Biochemist: The target is an L,D-TPase catalytic domain-containing protein from Chloroflexota.

Target sequence: MPTDTATATDTPWPTNTPKPYSAEQQKIPQTSSDLSGHWIDVNLSEQRLYAYDGATLVSSFLVSTGTSAHPTVTGTYAVYVKYVYTDMRGPGYYLPDVPYTMYFYQGYGIHGTYWHDNFGTPMSHGCVNMRTSEAEWVFNFSKVGTPVIVHY

Starting minibinder: MSEFEKLKEEYNLNKLAPEFIELFKEMFNHYKKSEENKKKVINYIYGFAYGYPYGFEPKIPEIQDETMEKFKKRLKKIAKKRIKKLKKEEKKQ

Backbone model:
Amino acid sequence: MPTDTATATDTPWPTNTPKPYSAEQQKIPQTSSDLSGHWIDVNLSEQRLYAYDGATLVSSFLVSTGTSAHPTVTGTYAVYVKYVYTDMRGPGYYLPDVPYTMYFYQGYGIHGTYWHDNFGTPMSHGCVNMRTSEAEWVFNFSKVGTPVIVHY
Amino acid sequence: MSEFEKLKEEYNLNKLAPEFIELFKEMFNHYKKSEENKKKVINYIYGFAYGYPYGFEPKIPEIQDETMEKFKKRLKKIAKKRIKKLKKEEKKQ
């Protein structure tokens, strides 16, 4: 997750992030064709990420999402940029080389995790933390435009 | 118990991989004599462990000296080694 700051001097986006969709495009929940191919469902209550191809469940994984104090944003989004490795940086912190990062809304992303293994329990400040090998699988499963639906 | 051990319990840092805990202990002990720097190190460790979402801002700046840059380089080396290790171990299953 880019645990970036909201201050005027800090960007919420990691270095090398392409510009996101327009605000209107990021809010559009109802592209009619977006769930007929590969898409991702993140169930916050279950702490599970589901990978679908249309109506067919392809795989699912335990994840660690945002805590109740810092919840993962719910809604309908799409992967807008992917990095095999990216630094996540903000005021007072630095997470180097976060593997297999897929940003879906502002600084919220799905990514591998090398610093903890507390999957199945909310622990992050908003990102969807995955085991690194499982994040790699989802990284290869997805592309820019892959829908990401986050819900309880 | 030591001040760092109290920090570990308060922030539940035992969930982190041990090599990061050891690095953070060294970092904390180096800076703890200055209350200003201690706050900055605590914020750094917390942000590493939990991250911060887009739009949420801790107001505590990071330390900007040569020693902190050396700690960050060591952190990056540990991260690279762990990523390789985890990919290898997780592929086995």
């Amino acid at each position: 997750m880019p645990t970036d700051t909201a201050t005027a001097t800090d960007t919420p986006w990691p270095t090398n992030t392409p510009k996101p969709y327009s605000a209107e495009q990021q809010k559009i929940p109802q592209t009619s064709s977006d769930l007929s191919g590969h898409w991702i469902d993140v169930n916050l209550s279950e702490q599970r990420l589901y990978a679908y191809d249309g109506a067919t469940l392809v795989s699912s994984f335990l994840v660690s999402t945002g805590t109740s104090a810092h919840p993962t944003v719910t809604g309908t989004y799409a992967v807008y940029v992917k990095y095999v490795y990216t630094d996540m940086r903000g005021p007072g912190y630095y997470l180097p080389d976060v593997p297999y990062t897929m940003y879906f809304y502002q600084g919220y992303g799905i990514h591998g995790t090398y610093w903890h293994d507390n999957f199945g329990t909310p622990m992050s400040h908003g990102c969807v933390n995955m085991r690194t090998s499982e994040a790699e699988w989802v990284f290869n499963f997805s592309k820019v435009g892959t829908p990401v639906i986050v819900h309880y | 118990m030591s001040e760092f051990e109290k920090l570990k319990e308060e922030y539940n840092l035992n969930k982190l991989a041990p090599e990061f805990i050891e690095l953070f202990k060294e970092m904390f002990n180096h800076y703890k004599k200055s209350e200003e720097n201690k706050k900055k190190v605590i914020n750094y460790i917390y942000g590493f462990a939990y991250g911060y979402p887009y739009g949420f801002e801790p107001k505590i700046p990071e330390i900007q000296d040569e020693t902190m840059e050396k700690f960050k380089k060591r952190l990056k080396k540990i991260a690279k080694k762990r990523i390789k290790k985890l990919k290898k171990e997780e592929k086995k299953q």

None of these binders has been made or assayed; structures and outcomes alike are computed predictions.

The first round is Tyr54→Pro, at a binder loop residue lying against the target's Pro12, Trp13, Gln106 and Gly107. If I drop it from the panel, do I miss a better binder?

Structural biologist: Yes, keep it; it is predicted to bind better and becomes the best design so far. Proline retains only the contact with target Gly107, so the gain may come from stiffening the loop.

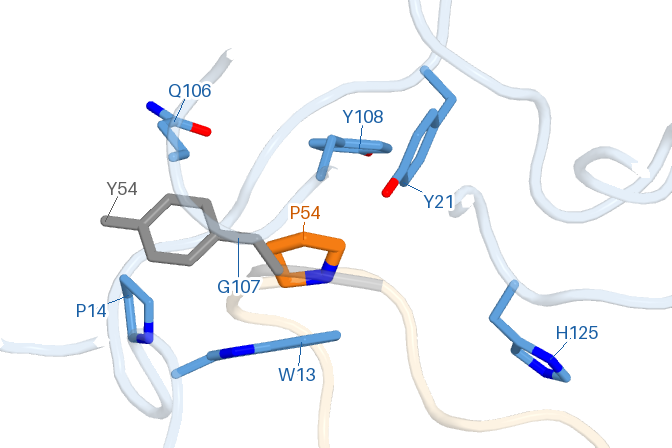
Tyr54→Pro, with the old side chain gray, the new one orange, and target residues including Trp13, Gln106 and Gly107 blue. Dashes in these pictures mark polar contacts in a single prediction; some don't hold up in repeat predictions, and the text doesn't count them.

Biochemist: Phe48, in binder helix 3, nestles against the target's Leu95, Tyr114 and Trp115. Would Phe48→Ile make a stronger or weaker binder?

Structural biologist: Far weaker, by prediction, with no reliable bound arrangement. The shorter, branched isoleucine probably cannot cover this hydrophobic patch as the flat ring does.

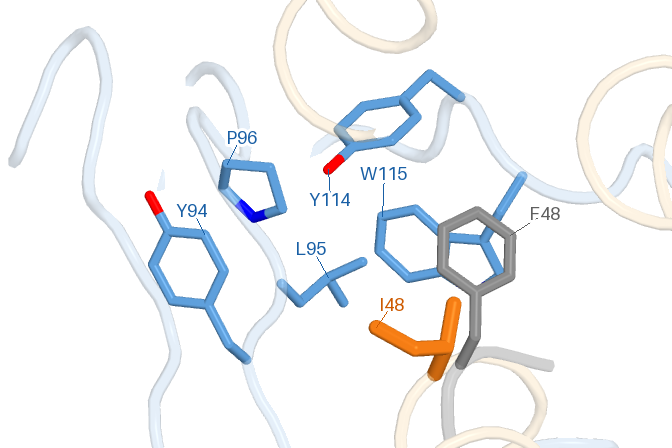
Phe48→Ile beside target Leu95, Tyr114 and Trp115.

Biochemist: Lys76, in binder helix 4, touches target Pro96 and forms a salt bridge with target Asp97. Characterise the effect of Lys76→Tyr.

Structural biologist: Very unfavourable: predicted binding suffers badly. The binder can no longer be placed with confidence, plausibly because a bulky neutral ring cannot replace the charge pairing.

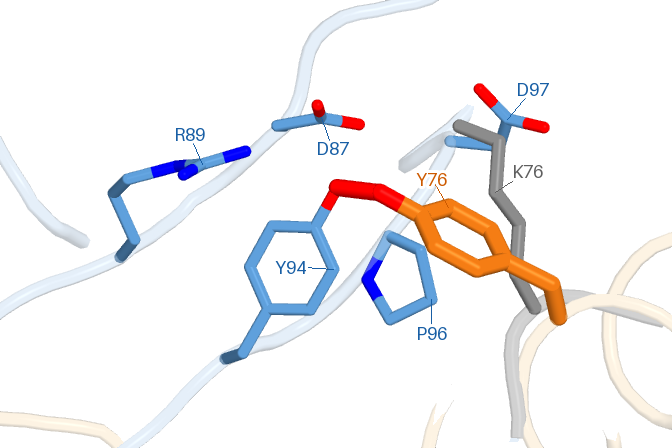
Lys76→Tyr near target Tyr94, Pro96 and Asp97.

Biochemist: The binder's Tyr46, in helix 3, rests on target His125 and hydrogen-bonds to it. Suppose someone swaps in serine. Is that an upgrade?

Structural biologist: No, a large predicted downgrade, leaving no trustworthy pose. Serine keeps a hydroxyl but is probably too short to bring it to the histidine.

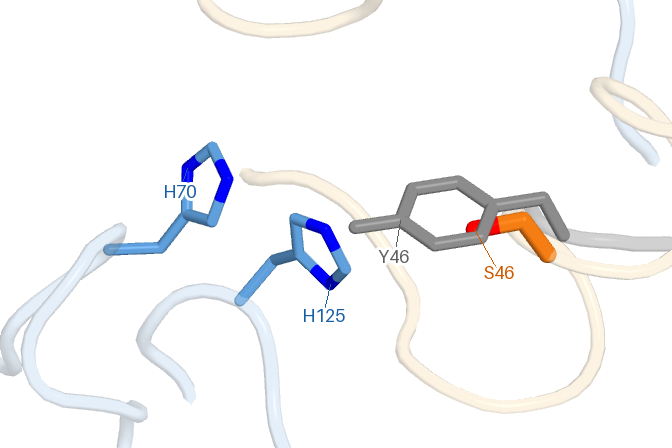
Tyr46→Ser with target His70 and His125.

Biochemist: Ala49, in the same helix, just grazes the target's Trp115 and Met123. Your verdict on Ala49→Arg: tighter, looser or the same?

Structural biologist: Looser, as modelled. Arginine only brushes target Met123, and the binder shifts: its Lys80 gains a salt bridge with target Asp97, while its Tyr50 leaves Met123. There seems to be too little room for a long side chain.

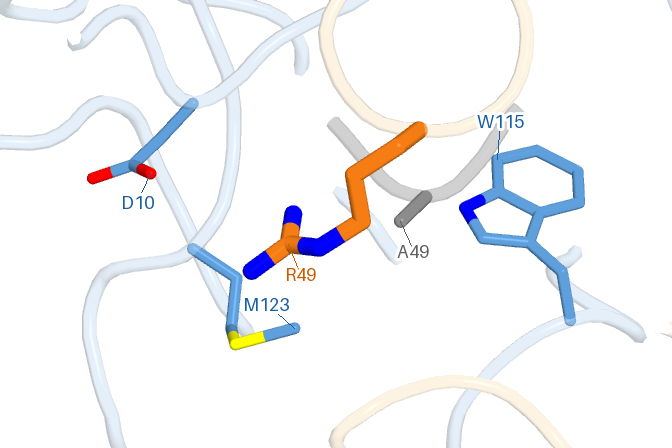
Ala49→Arg near target Trp115 and Met123.

Biochemist: Ala79, in binder helix 4, sits against target Tyr114. I'm tempted to skip Ala79→Lys. Would I be passing up a better binder?

Structural biologist: No, drop it; predicted binding declines sharply. No dependable pose emerges, but I suspect a long, charged chain cannot fit where a methyl group lets the helix approach the tyrosine.

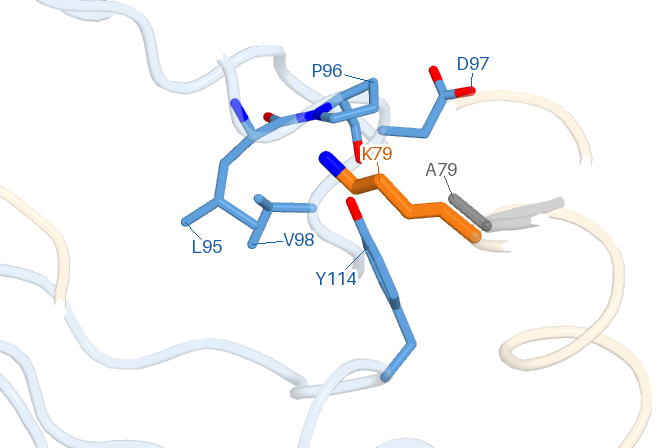
Ala79→Lys, laid onto the earlier design's pose, near target Pro96, Asp97 and Tyr114.

Biochemist: Tyr44, in binder helix 3, contacts target Tyr93 and Tyr94, and its backbone hydrogen-bonds to that of target Gly92. Would you call Tyr44→Phe stronger or weaker?

Structural biologist: Stronger in the predictions, so it joins Pro54 in the best design so far. The ring keeps both tyrosine contacts, though the backbone bond goes. The binder's Phe56 and Glu57 now reach target Tyr108 and Gly90 respectively, and its Lys80 pairs with target Asp97. Shedding the hydroxyl may let the interface settle better.

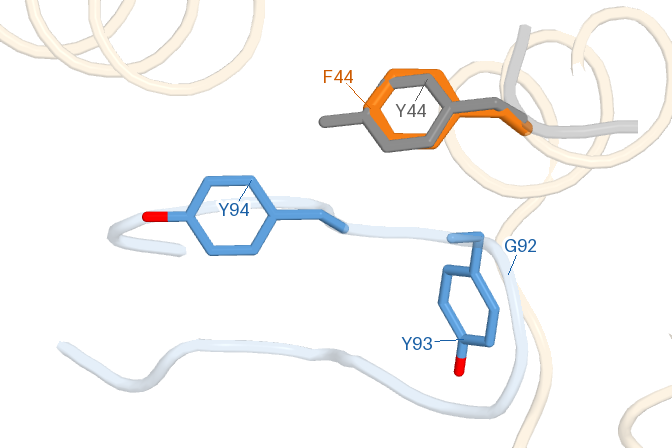
Tyr44→Phe beside target Gly92, Tyr93 and Tyr94.

Biochemist: In that design, binder Tyr46 leans on target His125 without a hydrogen bond. How would you characterise Tyr46→Asp?

Structural biologist: Favourable: computed binding improves, and the swap is carried forward. Aspartate touches the histidine and hydrogen-bonds to it. Binder Tyr52 also gains a bond to that histidine, and binder Pro53 meets target Gly126. The carboxylate, reaching farther than serine's hydroxyl, seems a well-placed acceptor.

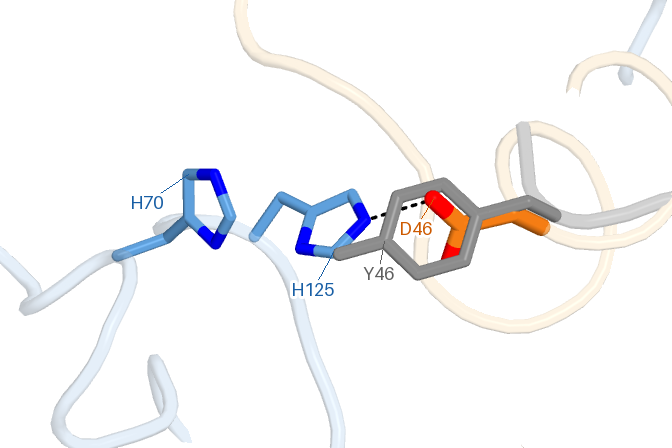
Tyr46→Asp with target His70 and His125.

Biochemist: The binder's loop residue Pro53 lies among target Gly107, Tyr108, His125, Gly126 and Cys127. Would Pro53→His be an upgrade?

Structural biologist: No, a predicted downgrade. Of those partners only His125 remains, and the binder's Asp46 and Tyr52 both lose their hydrogen bonds to it. Compact, rigid proline probably fits this recess and holds its neighbours in position.

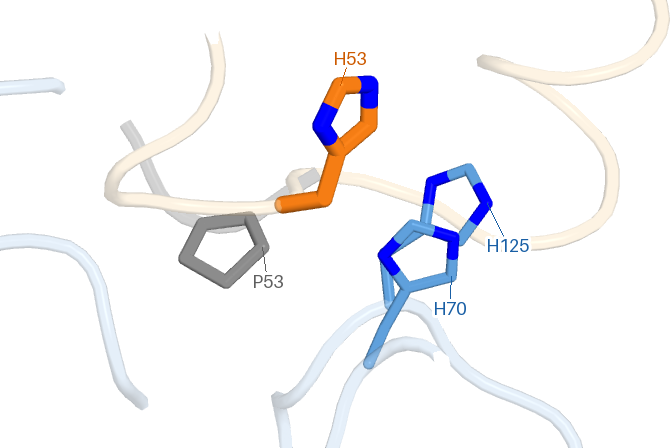
Pro53→His, with the old binder laid onto the new pose, near target His70 and His125.

Biochemist: Further along that loop, Phe56 contacts the target's Gln106 and Tyr108. Is binding tighter, looser or the same with Phe56→Glu?

Structural biologist: About the same by prediction, so phenylalanine stays. Glutamate still touches target Tyr108, which suggests that neither the ring nor the glutamine contact matters much.

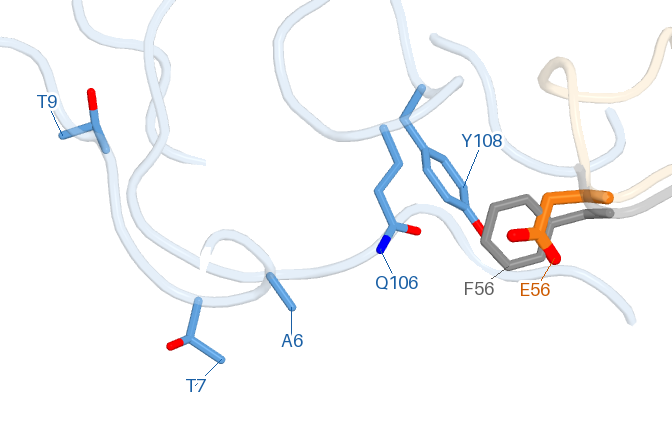
Phe56→Glu near target Gln106 and Tyr108.

Biochemist: Lys80, in binder helix 4, now only skims target Asp97. If I leave out Lys80→Gly, am I missing an improvement?

Structural biologist: No, it is expected to bind about the same, and lysine remains. Glycine makes no consistent target contact. The lysine's salt bridge comes and goes between variants, so it probably contributes little.

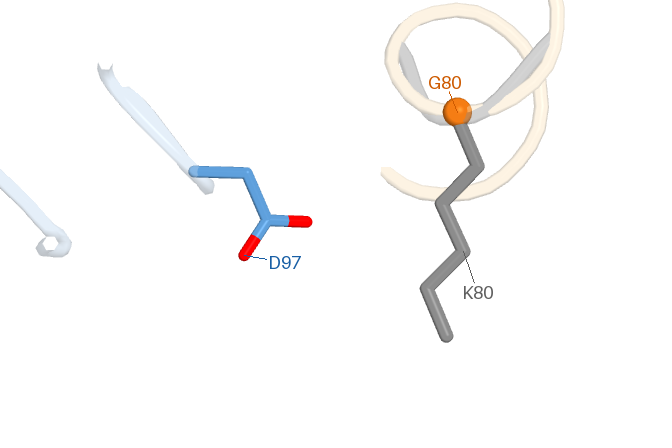
Lys80→Gly with target Asp97.

Biochemist: Lys15, in a binder loop, lies along the target's Asn118 and Met123. Does Lys15→Leu give a stronger or weaker binder?

Structural biologist: Weaker, as computed. Leucine keeps both partners, and binder Leu75 even picks up target Pro96, so the contacts don't explain the decline.

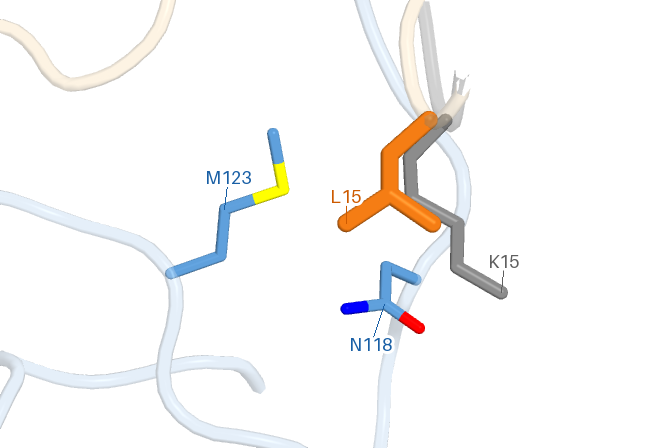
Lys15→Leu beside target Asn118 and Met123.

Biochemist: Its neighbour Leu16 presses against target Trp115. Describe the effect of Leu16→Val.

Structural biologist: Neutral: predicted binding is essentially unaltered, and leucine stays. Valine only brushes target Trp115, His116 and Met123, and binder Glu62 loses touch with target Gly92. A smaller hydrophobic residue apparently suffices.

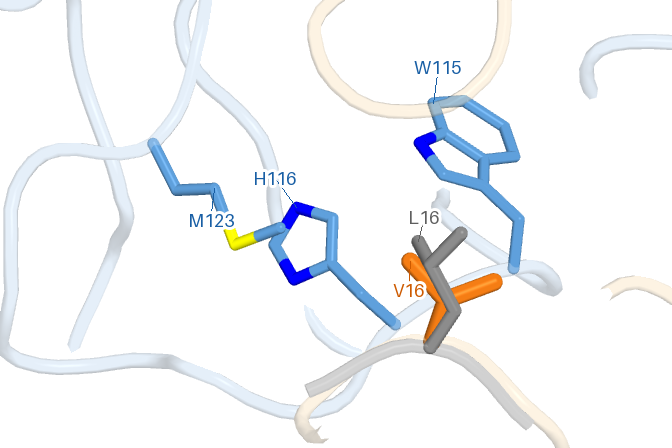
Leu16→Val near target Trp115, His116 and Met123.

Biochemist: Back to binder Asp46, which touches and hydrogen-bonds to target His125. Suppose someone makes Asp46→Phe. An upgrade?

Structural biologist: No, a steep downgrade in the predictions. Phenylalanine still contacts the histidine but cannot hydrogen-bond to it. Binder Tyr52 loses its bond there too, and binder Pro53 leaves target Gly126. Taken with tyrosine and serine, this suggests the position needs a polar group at the proper distance.

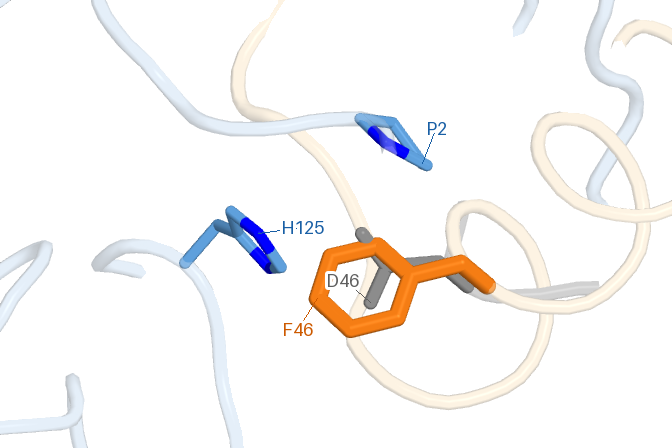
Asp46→Phe with target Pro2 and His125.

Biochemist: The binder's loop residue Pro58 scarcely meets target Pro91. What is the verdict on Pro58→Tyr: tighter, looser or the same?

Structural biologist: Looser is the prediction. Tyrosine contacts target Pro14, Pro91 and Tyr93 and hydrogen-bonds to the Pro91 backbone. However, the binder's Pro53, Phe56 and Glu57 lose their respective contacts with target Gly126, Tyr108 and Pro91. The local gain probably costs the loop its shape.

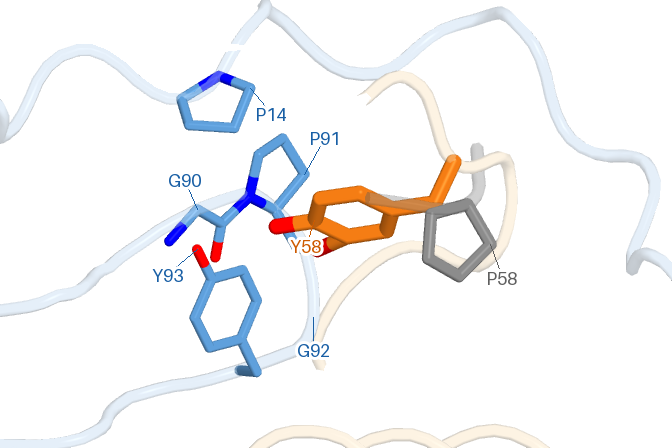
Pro58→Tyr near target Pro14, Pro91 and Tyr93.

Biochemist: Returning to binder Phe56, against target Gln106 and Tyr108, I'm inclined to cut Phe56→Val. Would that cost me a better binder?

Structural biologist: No, modelled binding is about the same, so the swap isn't kept. Valine just grazes target Tyr108; binder Leu75 gains target Pro96 while binder Glu62 loses target Gly92. As with glutamate, the position looks tolerant.

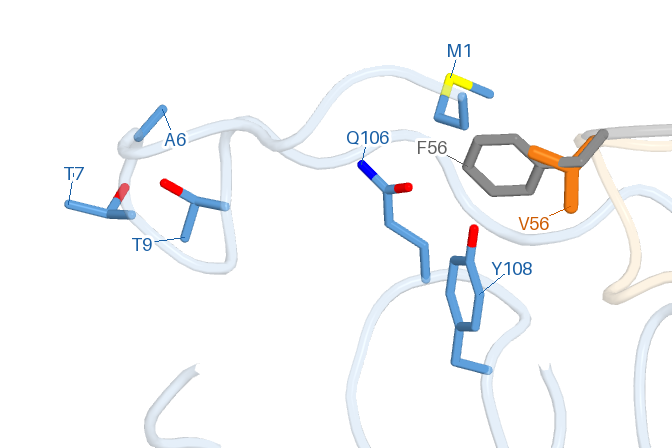
Phe56→Val near target Gln106 and Tyr108.

Biochemist: Gly47, in binder helix 3, has only glancing contact with target Tyr93 and Leu95. Would Gly47→Leu be stronger or weaker?

Structural biologist: Neither; predicted binding is comparable, and glycine stays. Leucine settles against target Tyr93, and the binder's Pro53, Pro54 and Glu62 gain target His70, Tyr108 and Pro91 respectively. But hydrogen bonds disappear, from binder Asn43 to target Gly92 and from binder Asp46 and Tyr52 to target His125. The gains and losses plausibly cancel.

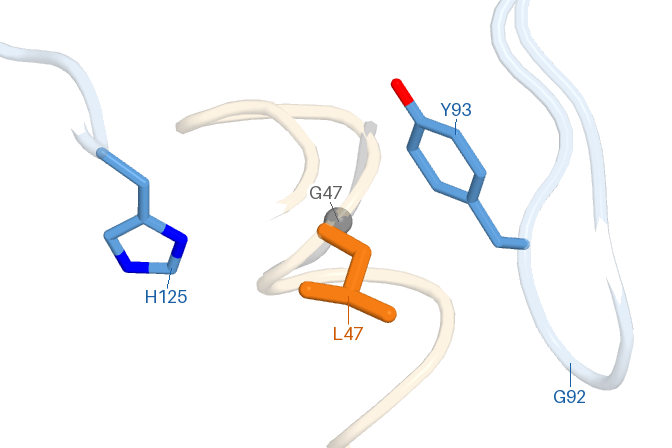
Gly47→Leu with target Gly92, Tyr93 and His125.

Biochemist: Binder Phe48 still sits against target Leu95, Tyr114 and Trp115. Characterise Phe48→Trp.

Structural biologist: Strongly unfavourable for predicted binding. Tryptophan keeps those partners and adds a hydrogen bond to the backbone of target Tyr94. Yet the binder's Tyr50, Pro53 and Pro54 lose target Thr67, Gly126 and Tyr103 respectively. The larger ring may lever that stretch away; with isoleucine also faring badly, the site seems sized for phenylalanine.

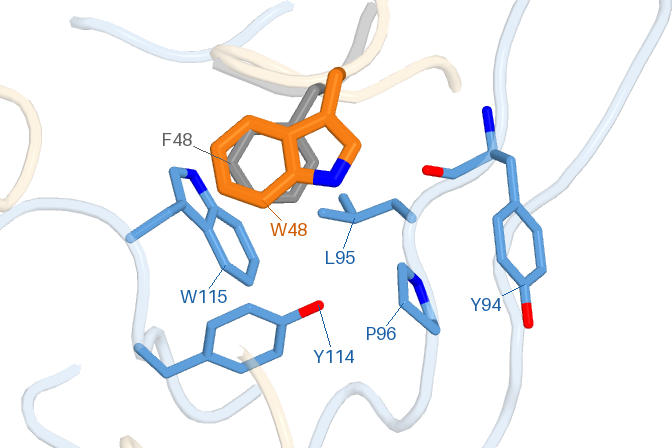
Phe48→Trp beside target Tyr94, Leu95, Tyr114 and Trp115.

Biochemist: Which design comes out best overall?

Structural biologist: The one carrying Tyr44→Phe/Tyr46→Asp/Tyr54→Pro. It is predicted to bind far better than the start, and its interface is modelled with confidence.

Its sequence: MSEFEKLKEEYNLNKLAPEFIELFKEMFNHYKKSEENKKKVINFIDGFAYGYPPGFEPKIPEIQDETMEKFKKRLKKIAKKRIKKLKKEEKKQ

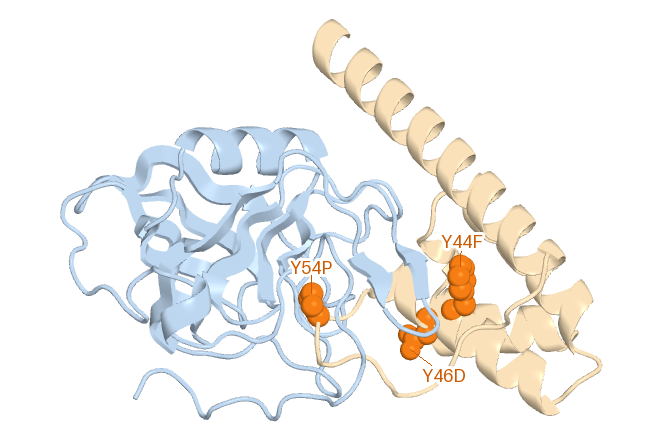
The whole final complex, with the target pale blue, the binder pale orange and the side chains that differ from the start as orange spheres.

Biochemist: So what does this target want from a binder?

Structural biologist: The predictions favour an interface built around binder helix 3. Position 48 does best with phenylalanine against target Leu95, Tyr114 and Trp115; position 46 with aspartate hydrogen-bonding to target His125; and position 44 with a plain phenyl ring against target Tyr93 and Tyr94. In the following binder loop, they favour prolines at 53, 54 and 58, probably for shape as much as contact. On helix 4, they favour lysine at 76, opposite target Asp97, and a small residue at 79, against target Tyr114. Lysine also beats leucine at binder position 15, for unclear reasons.

Binder positions 16, 47, 56 and 80 tolerate the swaps tried without gaining from them. The predictions argue against long, charged side chains at 49 and 79, resizing the side chain at 48, and residues at 46 that cannot reach the histidine with a polar group. Be wary, too, of large rings that add contacts of their own while costing their neighbours theirs.